Nanobody design against a PepSY-like beta-lactamase inhibitor from Sphingobacteriaceae

Target sequence: MKTYILAAAALLTFTGISTVKAAETKTPLTLTISADSTQKVPVKLEELPAPVTATLKADAYKDWTATTAFLVTAADKSQYYQIDVKKGTEKAFIKINKDGVVVQ

Starting nanobody, numbered sequentially along the chain: QVQLVESGGGLVQPGGSLRLSCAASGFTFSSYNMNWYRQVPGQGLEWVTSINVVGNTAYADSVKGRFTVSRDNPKSTVSLQMNSLKPEDTGVYYCMASGPFNNRDYHWGQGTQVTVSS

Predicted complex (target, then binder):
Amino acid sequence: MKTYILAAAALLTFTGISTVKAAETKTPLTLTISADSTQKVPVKLEELPAPVTATLKADAYKDWTATTAFLVTAADKSQYYQIDVKKGTEKAFIKINKDGVVVQ
Amino acid sequence: QVQLVESGGGLVQPGGSLRLSCAASGFTFSSYNMNWYRQVPGQGLEWVTSINVVGNTAYADSVKGRFTVSRDNPKSTVSLQMNSLKPEDTGVYYCMASGPFNNRDYHWGQGTQVTVSS
Repeated sequence: MKTYILAAAALLTFTGISTVKAAETKTPLTLTISADSTQKVPVKLEELPAPVTATLKADAYKDWTATTAFLVTAADKSQYYQIDVKKGTEKAFIKINKDGVVVQ
Repeated sequence: QVQLVESGGGLVQPGGSLRLSCAASGFTFSSYNMNWYRQVPGQGLEWVTSINVVGNTAYADSVKGRFTVSRDNPKSTVSLQMNSLKPEDTGVYYCMASGPFNNRDYHWGQGTQVTVSS
């Protein structure tokens, strides 16, 4: 039996400079104004994208109830939803993008 | 015992295609999100693509439009069709199964080598 735990280290491989469109001139100055920090903004559960809601209806989640949700903007400017869920006294969370794909 | 076994790697010329497969056993495949990662020489591990429990997909910008992930739950397999391959795609490709919740259950395969070279 082999167990690999690479997810924590591997998830930092994102390197997307999403907003810079190859402005060859003075691109470094354009980047100096960014305050790249993780931002969380509460969102209503009924405002979650349809692909997210459909994913949460899958059998894997059927016994769990969503309690709170946030729209998270990560340091690399990627966005995902964090959805907190519970089953009785058990708690868990899901990071899931607008297309319903669980992200790390 | 949990197993993920990748196959389909090899040597291919730039512009060529390969199809990777990952055979899973020892867990309820349909309840897991499936992921492909790659280790590119000189770089850390890089996320490539994911397919969730209902079949929704996401791709890294570097592979969008060239790679297609799919899953076959009855056969417990996930596949990666790689088209228009570039030398930058060279690396070891790993299949990874992640449980439905972040902070739980991750299983990794052993990897399969993809080499894109003249």

All structures and binding outcomes here came from computed predictions of the complex, not from measurements.

The S50Y and Y106S mutations were predicted to hurt binding. In the binder, Ser50 of CDR2 had grazed target Val101, and Tyr106 of CDR3 had hydrogen bonded to target Gln104. The variant could not be placed reliably, so crowding at position 50 and loss of that bond were both possible causes.

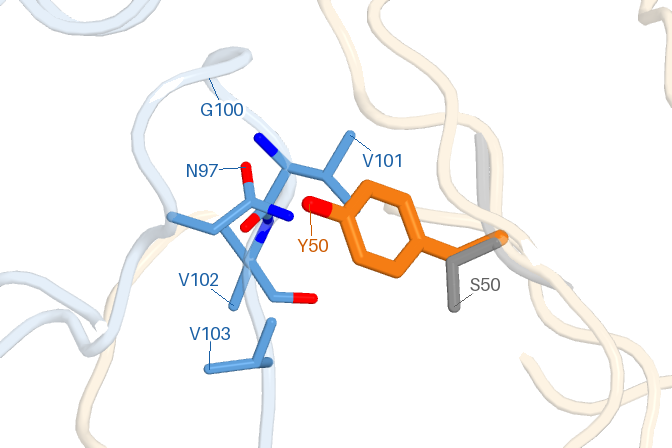
S50Y overlaid on the parent's pose near target Val101, with the old side chain gray, the new one orange and target residues blue. Only one of the repeated predictions is pictured each time, with dashes for its possible hydrogen bonds; the discussion ignores those that don't recur across predictions.

With N56S and F101W, the modelled grip was about as tight as before. Binder Trp101 in CDR3 occupied the same hydrophobic patch as phenylalanine, formed by target Tyr61, Trp64, Val85, Ala92 and Ile94, suggesting room for a larger ring. Ser56 in CDR2 lost asparagine's hydrogen bond to the target Asp99 backbone. The pose shifted, trading other contacts, and the parent sequence was retained.

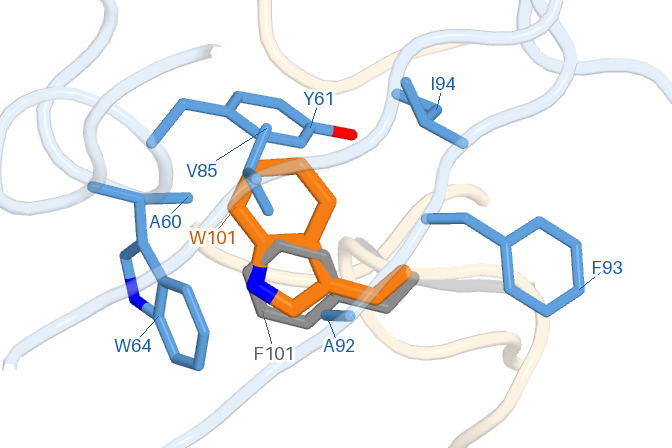
F101W among target Tyr61, Trp64, Val85, Ala92 and Ile94.

With S31Y and S98Q, the binder was expected to bind far more avidly. Ser31 in CDR1 had only brushed target Ala60, whereas tyrosine lay against both Asp59 and Ala60. In CDR3, Gln98 formed a hydrogen bond to target Gln104 where serine had made no lasting contact. Both longer side chains apparently bridged gaps, and this variant became the parent sequence.

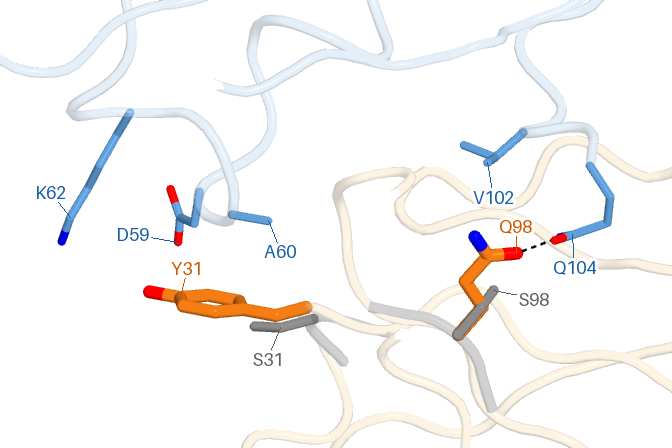
S31Y and S98Q with target Asp59, Ala60 and Gln104.

Introducing V54A and N102I greatly weakened predicted binding and left no dependable pose. Binder Val54 in CDR2 had rested on Thr55 of a target helix. Asn102 in CDR3 had paired backbone to backbone with target Phe93, lain along Phe93, Ile94 and Lys95, and hydrogen bonded to the backbones of Lys95 and Val103. Isoleucine lacks the amide for those last bonds, while alanine offers the helix less surface.

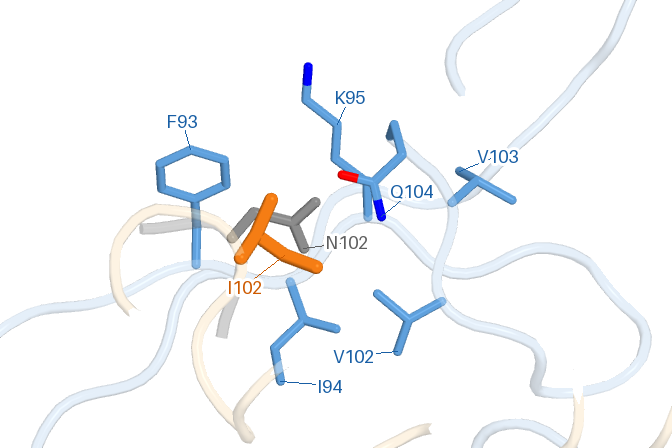
N102I overlaid on the parent's pose near target Phe93, Lys95 and Val103.

N56K with N102E was predicted to hurt binding badly, and the complex could not be modelled with confidence. Both binder asparagines had bonded to target backbone, at Asp99 and at Lys95 and Val103 respectively. Longer, charged replacements probably could not reproduce that short-range geometry.

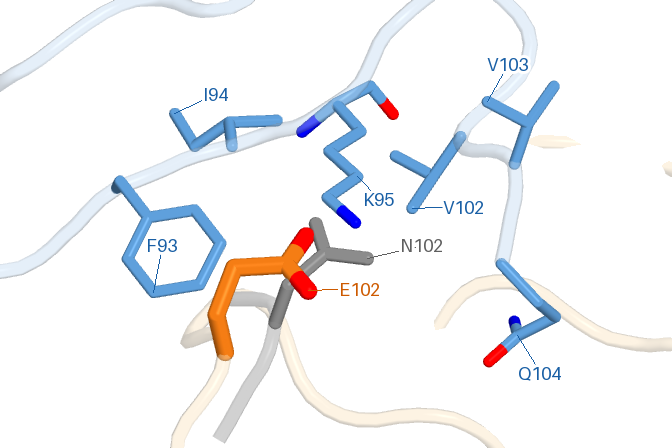
N102E overlaid on the parent's pose near target Ile94, Lys95 and Val103.

The S50E and Y106F variant's computed grip was far looser, again without a credible pose. Glutamate put a charge into the binder where serine had neighbored hydrophobic target Val101, and phenylalanine lacked the hydroxyl for bonding to target Gln104. Either could have been responsible.

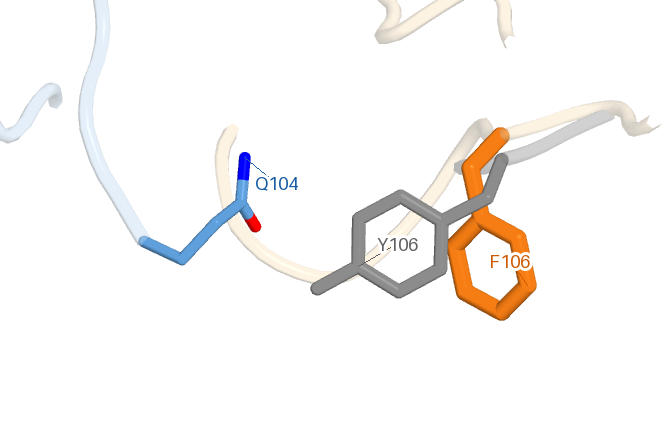
Y106F overlaid on the parent's pose beside target Gln104.

With N52L and Y106H, the binder was expected to bind much less avidly. Asn52 in CDR2 had hydrogen bonded to target Thr55 and the Gly100 backbone, which a leucine side chain cannot do. Neither new residue kept a stable contact. The binder moved, and its Asn33, Val54 and Asn56 lost their contacts too, suggesting that CDR2 had come unseated.

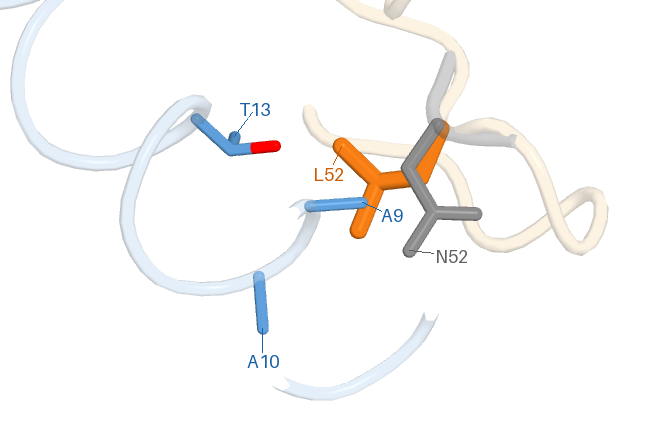
N52L with the parent overlaid on the new pose, near target Ala9, Ala10 and Thr13.

When F101P and N102D were introduced, predicted binding weakened. Binder Pro101 reached only target Trp64 and Ala92 within the hydrophobic patch. Asp102 touched target Ile94 and Val102 but lost asparagine's hydrogen bonds, plausibly because a carboxylate cannot donate to backbone carbonyls. Neighboring binder Pro100 also lost its backbone bond to target Tyr61.

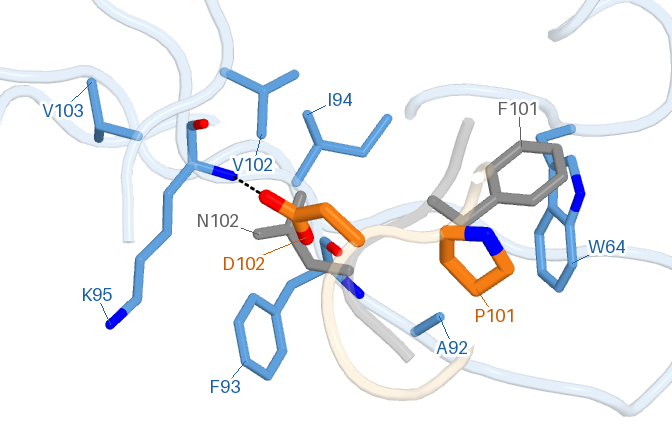
F101P and N102D with the parent overlaid on the new pose, near target Trp64, Ala92 and Ile94.

The Y31S and N56Q changes hurt binding in the model. Returning binder position 31 to serine left only a faint contact with target Ala60. Gln56 exchanged the bond to the target Asp99 backbone for one to Thr55 and leaned on Gly100, while binder Val54 came away from Thr55. The new contacts apparently did not repay the losses.

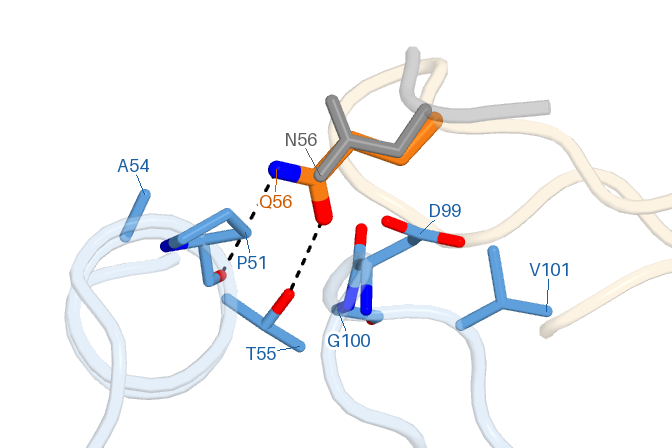
N56Q with target Thr55, Asp99 and Gly100.

For P100I with N102K, the predicted grip was much looser and no trustworthy pose emerged. Binder Pro100 in CDR3 had sat against target Ala60 and Tyr61, its backbone bonded to Tyr61. Losing proline's rigidity may have disturbed the loop, and lysine was a poor substitute in length and charge for the amide of binder Asn102.

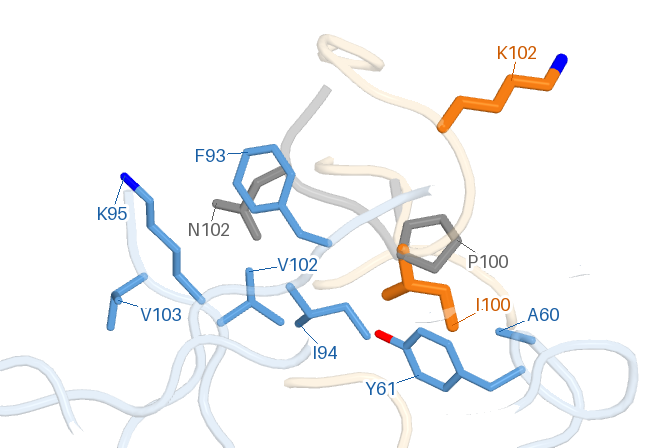
P100I and N102K overlaid on the parent's pose near target Ala60, Tyr61 and Lys95.

With F101E and Y106F, the binder was expected to bind far less avidly, and its placement was uncertain. Glutamate would have brought a charge into the target's hydrophobic patch, which is generally costly, while phenylalanine again removed the hydroxyl that had bonded to target Gln104.

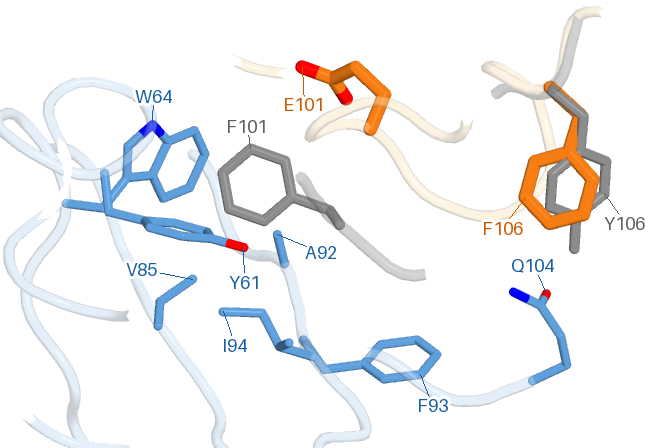
F101E and Y106F overlaid on the parent's pose near target Trp64, Ile94 and Gln104.

Introducing V54A and F101Y sharply weakened modelled binding, with no reliable complex. Tyrosine added just a hydroxyl to binder Phe101, but that group may have lacked a partner among the target's nonpolar side chains. Alanine also trimmed the residue facing target Thr55, so the blame could not be divided.

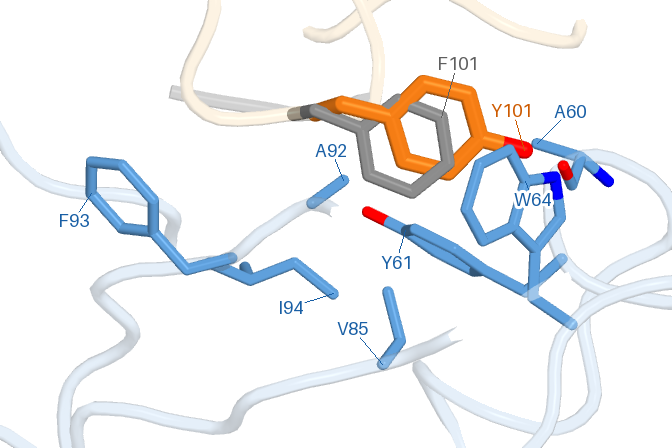
F101Y overlaid on the parent's pose among target Tyr61, Trp64, Val85 and Ile94.

N56D with Y106F was predicted to hurt binding severely. Neither binder residue held a contact, the pose moved, and binder Asn52 lost its bonds to target Thr55 and Gly100. Aspartate could not donate a hydrogen bond to the backbone of target Asp99 and may have been repelled by its side chain. Y106F, however, had already accompanied other large losses.

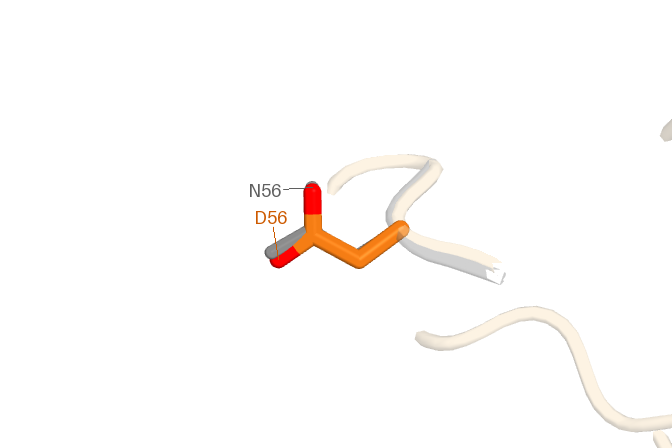
N56D with the parent overlaid on the new pose and no target residue near enough to draw.

The P100L and Y106D variant's grip was computed to be far looser. Binder Leu100 preserved proline's contacts with target Ala60 and Tyr61, including the backbone bond, but Asp106 no longer engaged target Gln104. Binder Tyr31 swapped packing for a hydrogen bond at target Asp59. The contacts pointed toward position 106, though they hardly explained so large a drop.

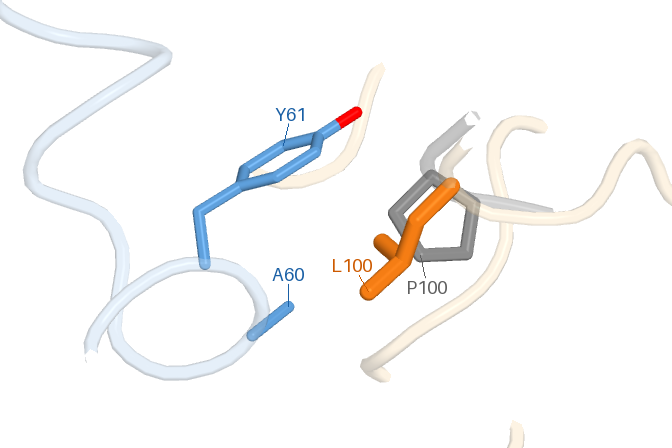
P100L against target Ala60 and Tyr61.

With N52S and F101E, the binder was expected to bind much less avidly. Binder Ser52, seemingly too short for asparagine's hydrogen bonds, only skimmed target Thr55, Gly100 and Val101. Glu101 retained just Trp64 from the target's hydrophobic patch. The pose shifted, and new contacts elsewhere did not compensate.

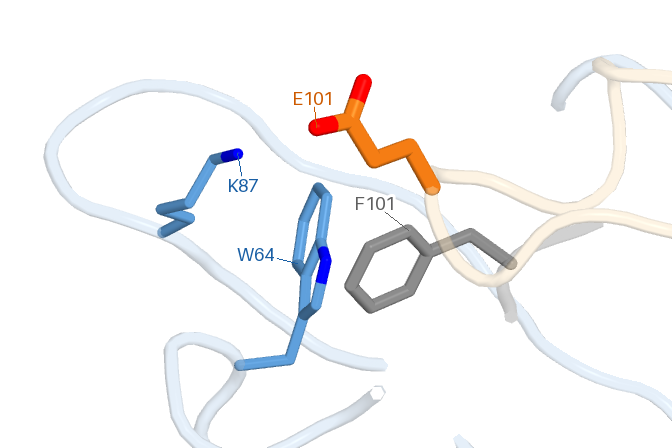
F101E with the parent overlaid on the new pose, near target Trp64 and Lys87.

When Y31Q and T57S were introduced, predicted binding improved. Binder Gln31 stayed against target Ala60 but gave up Asp59, and Ser57 in CDR2 grazed target Val101 as threonine had. The gains appeared elsewhere: binder Asn33 hydrogen bonded to target Tyr61, and binder Val53 settled against it. These could have contributed, although they had also appeared in the neutral N56S and F101W variant. Both mutations entered the parent sequence.

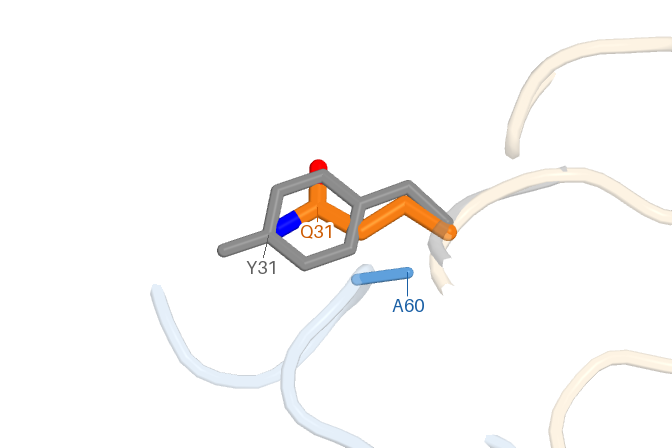
Y31Q with the parent overlaid on the new pose, beside target Ala60.

The V54L and N103G changes helped binding in the prediction. By this stage binder Val54 only brushed target Ala54, Thr55 and Ala58, and the longer leucine fitted against that helix and the adjoining loop. Gly103 in CDR3 gave up asparagine's contact with target Phe93. The added nonpolar packing was a plausible source of the gain, though glycine may also have relaxed the loop. This variant became the parent sequence.

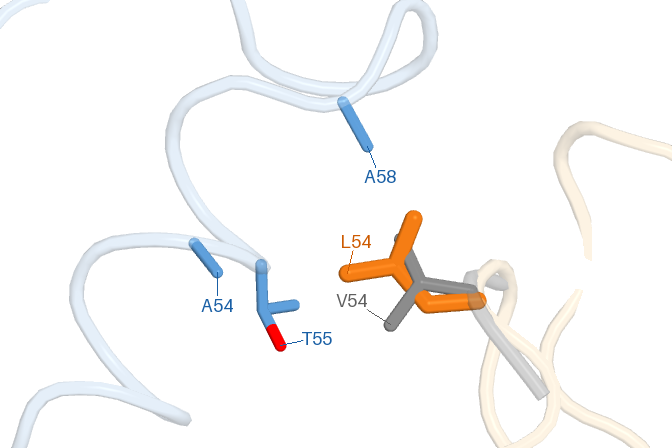
V54L against target Ala54, Thr55 and Ala58.

With S57R and Q98L, the modelled grip was looser. Binder Arg57 did no more than serine at target Val101. Leu98 touched target Gln104 but could not hydrogen bond to it, and the bonds from binder Tyr106 to Gln104 and from binder Asn33 to target Tyr61 also disappeared. This suggested that Gln104 was better served by polar partners.

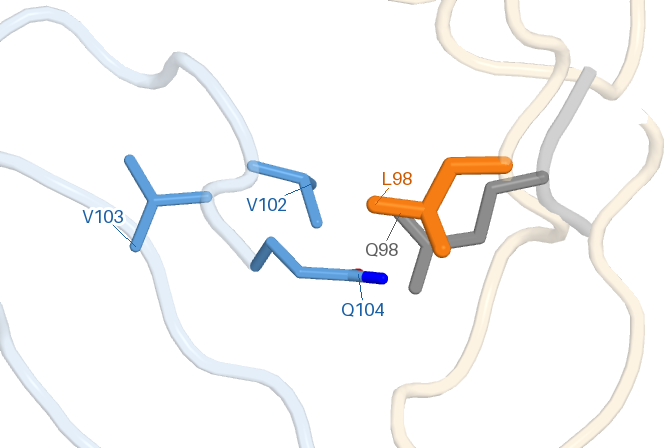
Q98L with target Val102, Val103 and Gln104.

With S57G and F101Y, the binder was expected to bind far less avidly and had no convincing pose. Binder Ser57 had contributed little direct contact, although glycine could have loosened CDR2. A second large loss involving F101Y, with a different partner, strengthened the suspicion that the hydrophobic patch disfavored a hydroxyl.

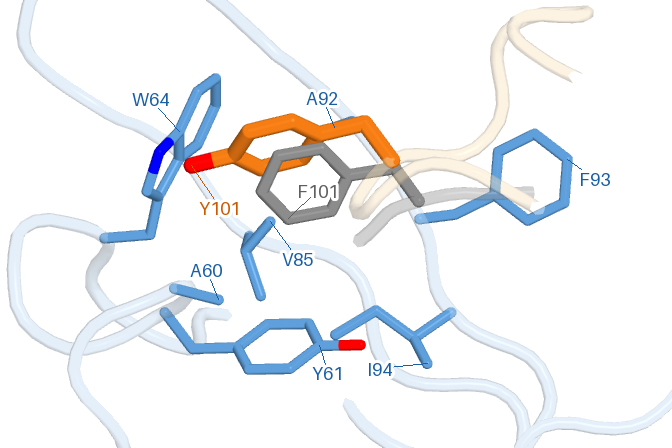
F101Y overlaid on the parent's pose among target Tyr61, Trp64, Ala92 and Ile94.

The best design overall carried S31Q, V54L, T57S, S98Q and N103G. It had a confidently modelled interface and was predicted to bind far better than the starting nanobody.

Final sequence: QVQLVESGGGLVQPGGSLRLSCAASGFTFSQYNMNWYRQVPGQGLEWVTSINVLGNSAYADSVKGRFTVSRDNPKSTVSLQMNSLKPEDTGVYYCMAQGPFNGRDYHWGQGTQVTVSS

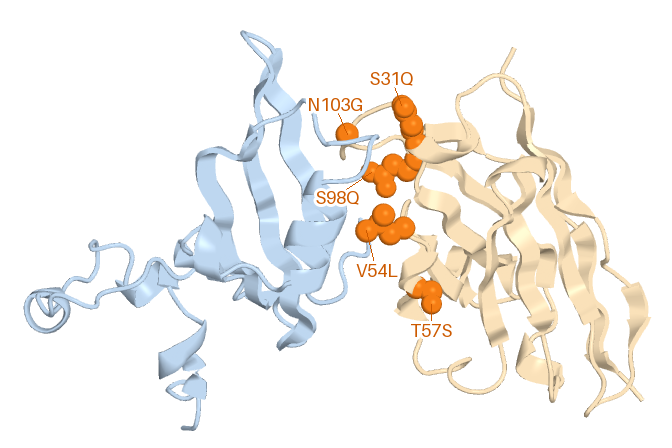
The final complex, with the target pale blue, the binder pale orange and side chains differing from the start as orange spheres.

Since mutations were always tested in pairs, preferences at single positions remained inferences. In the binder's CDR3, the predictions favored phenylalanine, or possibly tryptophan, at 101 for the target patch around Tyr61 and Trp64, flanked by Pro100 and by Asn102 bonding to target backbone. They also favored Gln98 and Tyr106 as hydrogen-bond partners for target Gln104. In CDR2 they favored Asn52 and Asn56 for bonds to target Thr55, Gly100 and Asp99, leucine at 54 against the helix, and small serines at 50 and 57. In CDR1, glutamine or tyrosine at 31 covered target Ala60.

The substitutions to avoid, by these predictions, were charge, proline or tyrosine at binder position 101, charge at 56, alanine at 54, and the tested replacements for Ser50, Asn52, Pro100, Asn102 and Tyr106. Gains came from variants that changed the edges of the interface and left its aromatic center and backbone hydrogen bonds intact.